# Side-chain swaps in a minibinder against an I-HmuI-like NUMOD-like domain protein

The target was the DNA endonuclease I-HmuI-like NUMOD-like domain-containing protein from unclassified Caudoviricetes.

Target sequence: MAVFIPVIATSIATGQKFAYKSMSEAARLGGFDRSCIFSCIHGQSESHGGFTFTTRAKLRPQKGPTAHHRIADCLNSGMTREETAKHLNISTKTIRSRLPICRRLGLINEGI

Starting binder: MSREERVRAMMRAHARKVRGAKSKRDVELLLFVPHPESIQAARNEEQQERIIRVFKAAKREYEASKRSASKQELVDLHLRYIALYERVLLQ

Nothing here was measured: all structures and outcomes are computed predictions.

## 1. I39Y

Against the starting sequence, I39Y likely lost heavily on predicted binding. I39, on binder helix 2, had rested against target L29, a natural pairing of aliphatic side chains. The larger, more polar tyrosine may have fitted poorly there, but the variant could not be placed reliably on the target, so its contacts were unknown.

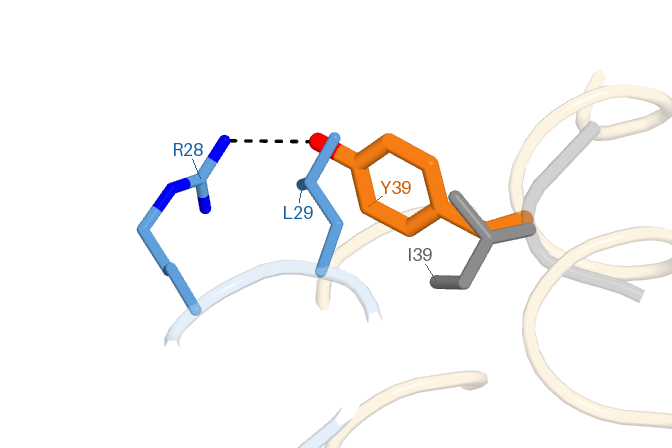
I39Y beside target R28 and L29, with the old side chain in gray, the new one in orange and target residues in blue. Throughout, dashed lines are the polar contacts of just the one model drawn; some don't hold up in repeat predictions, and the text doesn't count them.

## 2. F55W

With F55W applied, predicted binding went down sharply. F55, on binder helix 3, had lain against target G31, where the lack of a side chain lets a flat ring approach the backbone. Tryptophan gave no dependable complex, perhaps because its fused rings needed more room.

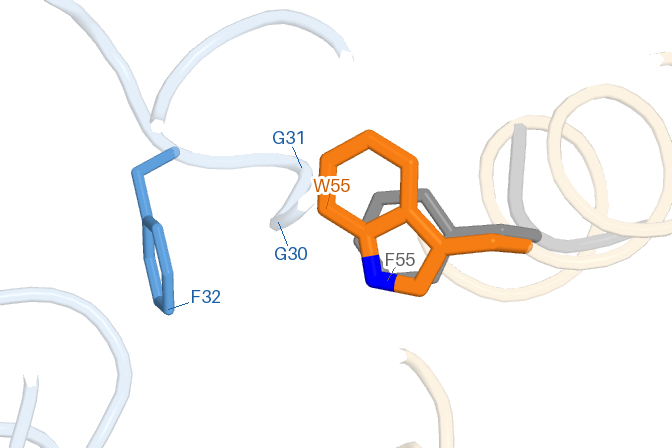
F55W overlaid on the earlier design's pose, near target G30, G31 and F32.

## 3. F55L

F55L seemed to diminish modelled affinity, though less severely than tryptophan had. Again, the binder's placement was uncertain. Leucine is hydrophobic but has no flat face to offer target G31, which suggested that shape mattered as well as greasiness.

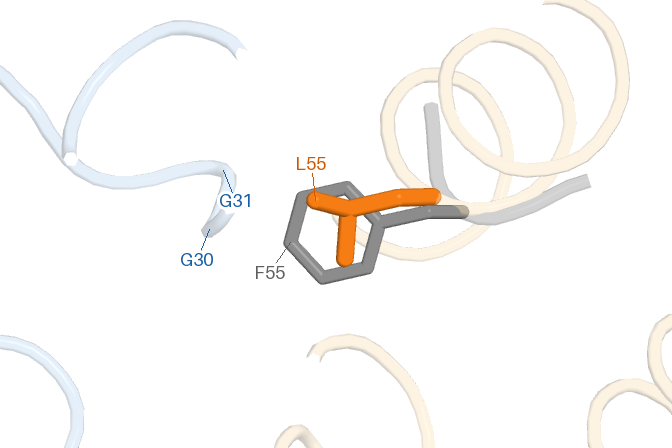
F55L with target G30 and G31.

## 4. E37R/E49K

Compared with the parent sequence, E37R/E49K was predicted to lose badly on binding. Binder E37 had hydrogen-bonded to target Q16 and leaned on target F18, while binder E49 had grazed target R28. No trustworthy arrangement emerged after the charge reversals. A lysine near that arginine could have been repelled, but neither swap was tested alone.

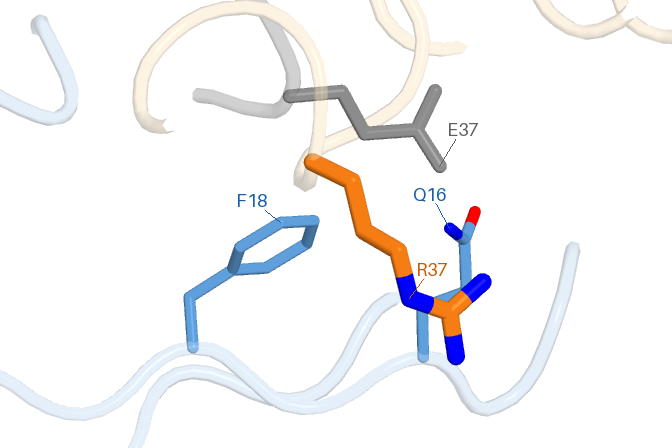
E37R superimposed on the earlier design's pose, with target Q16 and F18.

## 5. L29Y/E37G/Q48S

When L29Y/E37G/Q48S went in, computed binding fell steeply. In the parent sequence, binder L29 touched target I12, E37 engaged target Q16 and F18, and Q48 just reached target L29. Glycine removes a side chain and tends to destabilize helices, so it was one suspect, although three swaps and an uncertain complex left the cause open.

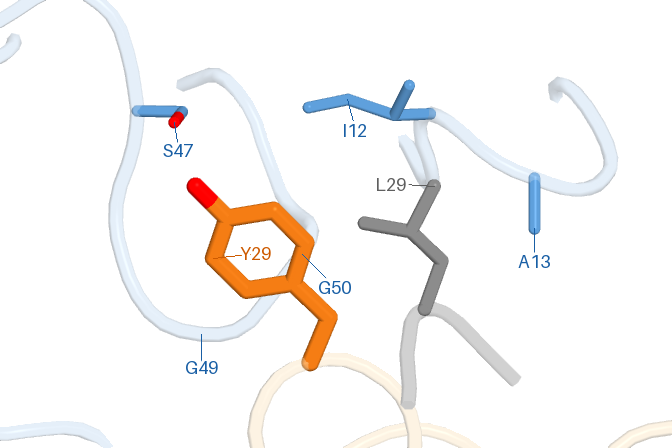
L29Y among target I12, A13, S47, G49 and G50.

## 6. L29F/I52Y

L29F/I52Y appeared to cut predicted affinity greatly. Binder L29 had sat against target I12, and binder I52 had only brushed target R28. Both swaps introduced bulky rings, which may have crowded the interface, but there was no reliable structure in which to check.

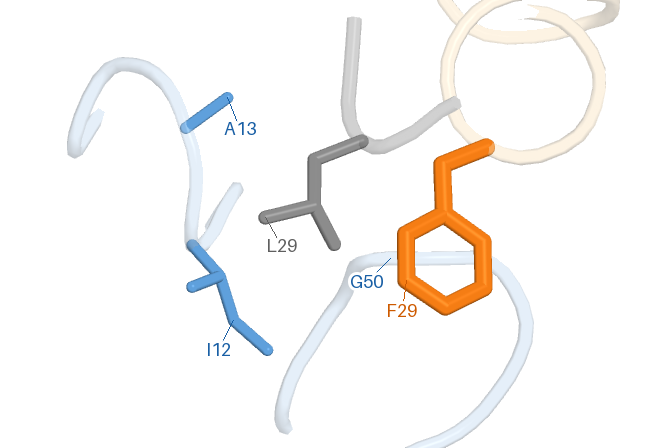
L29F near target I12, A13 and G50.

## 7. F55Y

Against the parent sequence, F55Y likely lost by a wide margin on modelled binding. It added only a hydroxyl to the ring covering target G31, yet the binder no longer settled convincingly on the target. The extra length or the cost of burying a polar group could have been responsible. The starting design remained the parent sequence.

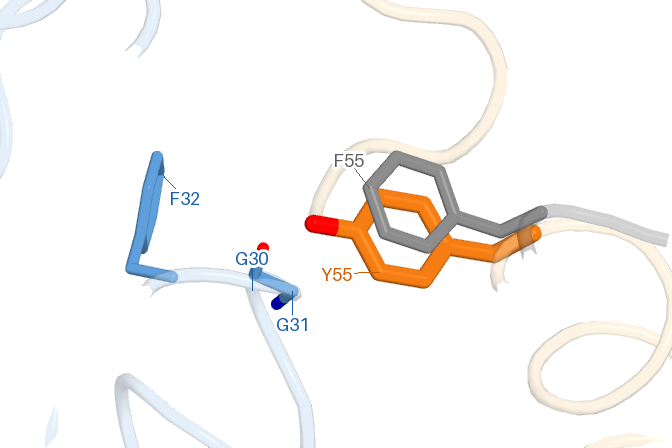
F55Y laid over the earlier design's pose, beside target G30, G31 and F32.

## 8. E37L

With E37L applied, predicted binding went up. Leucine gave up the glutamate's hydrogen bond to target Q16 and kept the contact with target F18. A nonpolar neighbor probably suited that ring better than a carboxylate, and a hydrogen bond is often worth little where water can replace it. E37L was carried forward.

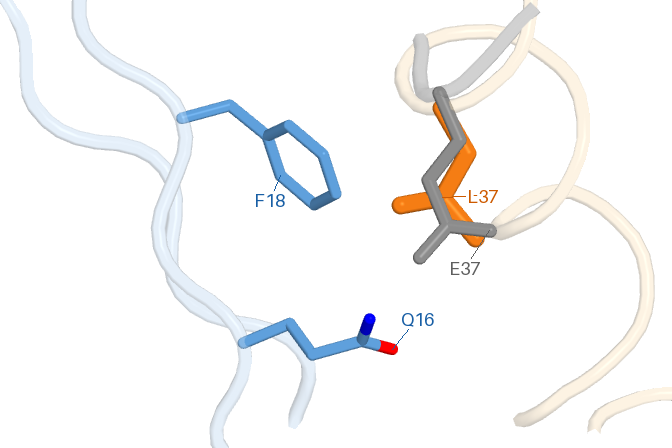
E37L next to target Q16 and F18.

## 9. L29F/I52W

L29F/I52W seemed to weaken computed affinity drastically. Beforehand, binder L29 met target I12, and binder I52 skimmed target R28 and L29; afterward, no placement was credible. As in variant 6, rings at both positions may have been too bulky, with neither swap separately to blame.

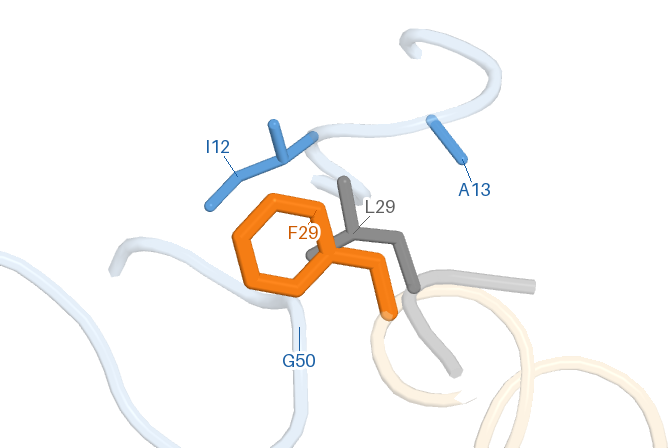
L29F alongside target I12, A13 and G50.

## 10. K17L/V33L/P36L

Set against the parent sequence, K17L/V33L/P36L likely won by a large margin on predicted binding. Binder V33 had touched only target F51, whereas L33 also reached target T14 and F18. Binder P36 had met target F18, and L36 added target G30, F32 and F51. The binder's own F32, though unchanged, gained contacts with target F32, G49 and F51. Position 17, on binder helix 1, stayed in glancing contact with target T14.

Longer hydrophobic side chains plausibly covered the target's phenylalanine cluster better, and removing a proline may have steadied helix 2. The contacts pointed to positions 33 and 36, but no swap was isolated. All three joined the parent sequence.

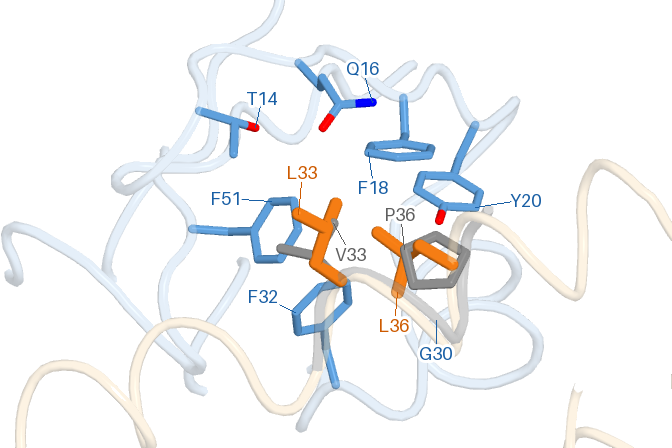
V33L and P36L with target T14, Q16, F18, Y20, G30, F32 and F51.

## 11. L37A

On applying L37A, modelled binding stayed about flat. Alanine hardly reached target F18, where leucine had packed, while binder I52 gained contact with target L29. This hinted that the benefit of E37L owed more to removing glutamate than to leucine's bulk, although the new contact could have compensated. L37 was retained.

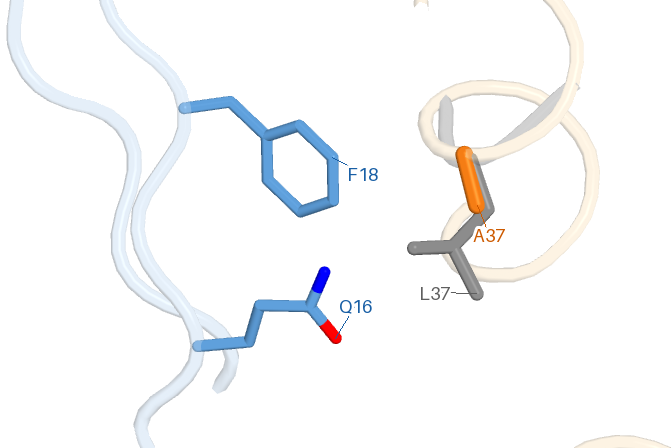
L37A beside target Q16 and F18.

## 12. H35N/L36Q

H35N/L36Q seemed to enhance predicted affinity. Binder H35 had hydrogen-bonded to the backbone of target L29 and rested on target G30; N35 bonded to the backbone of both. Binder Q36 preserved the leucine's contacts with target F18, G30, F32 and F51, adding hydrogen bonds to target Y20 and the G30 backbone. Elsewhere, binder F32 picked up target G31 and binder I52 picked up target L29, while binder L33 lost target T14.

Glutamine can pack with its methylenes while its amide pairs with polar groups, which probably suited an aromatic patch bordered by accessible backbone. The two swaps shared the credit, and both were carried forward.

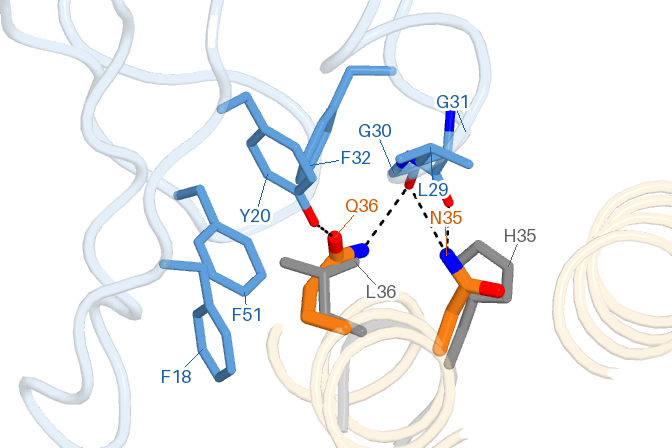
L36Q and H35N among target F18, Y20, L29, G30, G31, F32 and F51.

## 13. L29Y/L30H/F32M

Against the updated parent sequence, L29Y/L30H/F32M was expected to lose heavily on binding. Binder L29 had only skirted target G49 and G50, as had binder L30 with target A13, but binder F32 had nestled against target G31, F32, G49 and F51. Losing that ring was a plausible cause, though the complex was too uncertain to read and the other swaps could also have hurt.

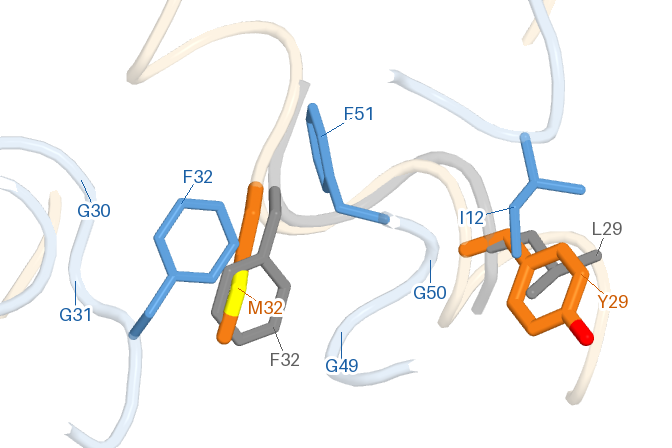
F32M and L29Y with target I12, G30, G31, F32, G49, G50 and F51.

## 14. F32H

With F32H in the binder, predicted binding dropped a long way. Histidine touched the same target residues as phenylalanine and added hydrogen bonds to the backbone of target G31 and G49. However, binder Q36 and K59 lost their bonds to the backbone of target G30 and G31, respectively, and binder I52 came off target L29. The polar ring may have been costlier to bury while disturbing its neighbors' interactions.

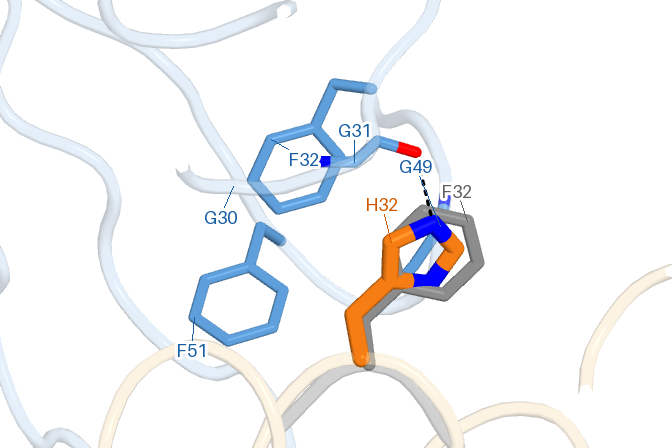
Binder F32H against target G30, G31, F32, G49 and F51.

## 15. Q40R

Q40R appeared to leave computed affinity intact. Arginine lay against target F18 as glutamine had, presumably because either could present its methylenes to the ring. The added charge brought no evident benefit, and Q40 stayed.

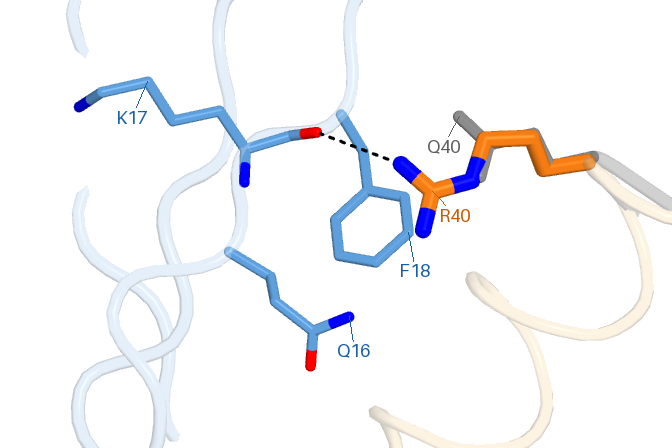
Q40R near target Q16, K17 and F18.

## 16. F32K

Relative to the parent sequence, F32K likely lost on predicted binding. Lysine still packed against target F32 and G49 but gave up target F51. It also traded packing on target G31 for a hydrogen bond to its backbone, while binder K59 lost its own bond there. As with histidine, a polar group at this position seemed to compete with an existing partner. The contacts did not explain why lysine cost less.

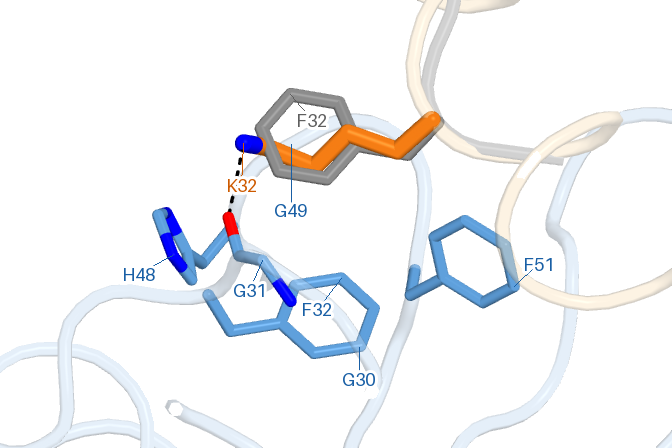
Binder F32K with target G30, G31, F32, H48, G49 and F51.

## 17. L29Y/F55Y

Once L29Y/F55Y was applied, modelled binding went far down. Binder Y29 packed against target G50, which leucine had only grazed. Binder Y55 extended its packing from target G31 to L29 and G30, and hydrogen-bonded to the backbone of target R28 and G31. Meanwhile, target L29 lost its backbone bond to binder N35 and its contact with binder I52. The new interactions may have displaced better ones, in keeping with the poor result for F55Y alone.

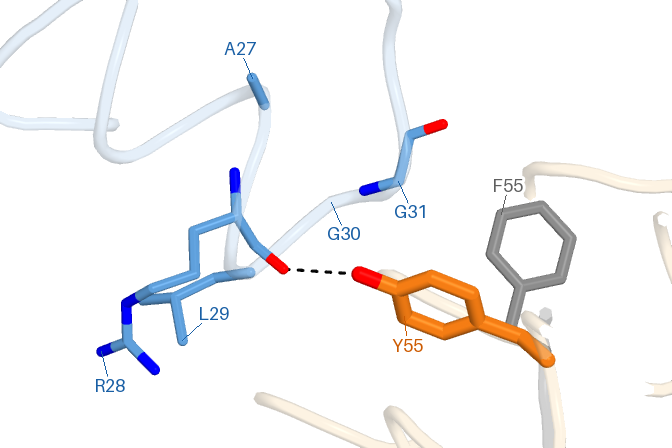
F55Y beside target A27, R28, L29, G30 and G31.

## 18. F55V/K59M

F55V/K59M seemed to diminish predicted affinity severely. Valine scarcely reached target G30 and G31, and methionine touched G31 but could not replace the lysine's hydrogen bond to its backbone. Binder N35 also lost its bond to target L29, and renewed contact between binder L29 and target I12 did not compensate. Together, the swaps probably loosened the hold on this glycine-rich loop.

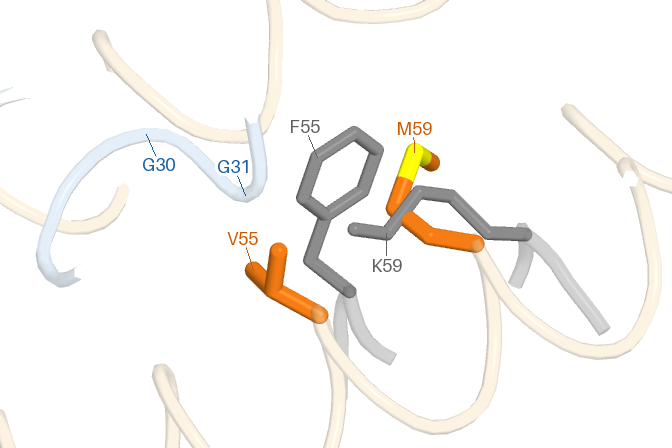
F55V and K59M next to target G30 and G31.

## 19. L37I

Against the parent sequence, L37I likely tied on computed binding. Isoleucine rested on target F18 as leucine had. Taken with the alanine result, this suggested that the exact shape of a nonpolar residue mattered little here. L37 was kept.

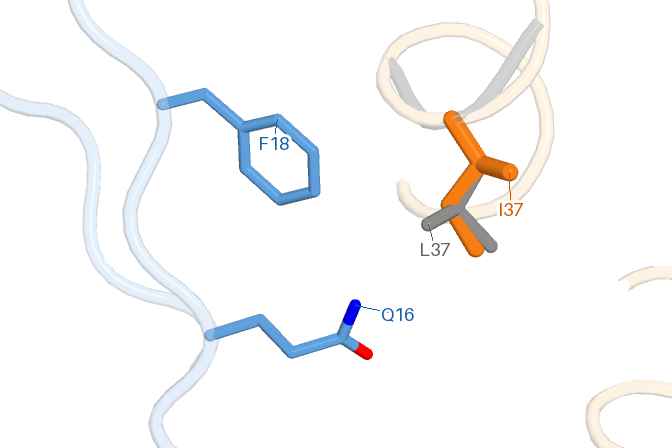
L37I with target Q16 and F18.

## What the predictions favored

The best design overall was variant 12, which carried K17L/V33L/H35N/P36Q/E37L relative to the start. It was predicted to bind far better, with a confidently modelled interface.

Final binder: MSREERVRAMMRAHARLVRGAKSKRDVELLLFLPNQLSIQAARNEEQQERIIRVFKAAKREYEASKRSASKQELVDLHLRYIALYERVLLQ

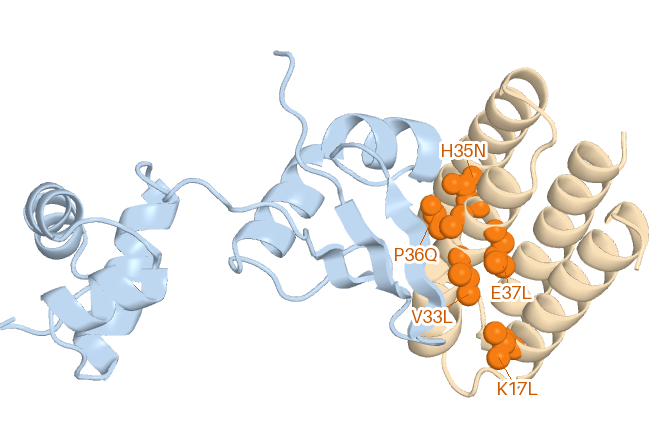
The final complex, with the target in pale blue, the binder in pale orange and side chains that differ from the start as orange spheres.

The predictions favored a binder whose helix 2 covered target F18, F32 and F51 while hydrogen-bonding to the nearby backbone. In the best design, that meant phenylalanine at binder position 32, leucine at 33, and amides at 35 and 36, with Q36 both packing on the rings and bonding to target Y20. Position 37 did well with leucine, isoleucine or alanine, and position 40 accepted glutamine or arginine.

Along target R28 to G31, the favored arrangement set binder F55 against target G31, with binder K59 donating a hydrogen bond to that glycine's backbone. The aliphatic binder residues I39 and I52 met target L29, and binder E49 formed a salt bridge with target R28, although positions 49, 52 and 59 were never changed alone.

The predictions argued against polar replacements for binder F32, tyrosine at 39, and tryptophan, tyrosine or leucine at 55. Combinations that put rings at 29 and 52, or positive charges at 37 and 49, also fared badly. New hydrogen bonds accompanied a predicted gain when they added to the existing network on the target's backbone, and a loss when they came at its expense.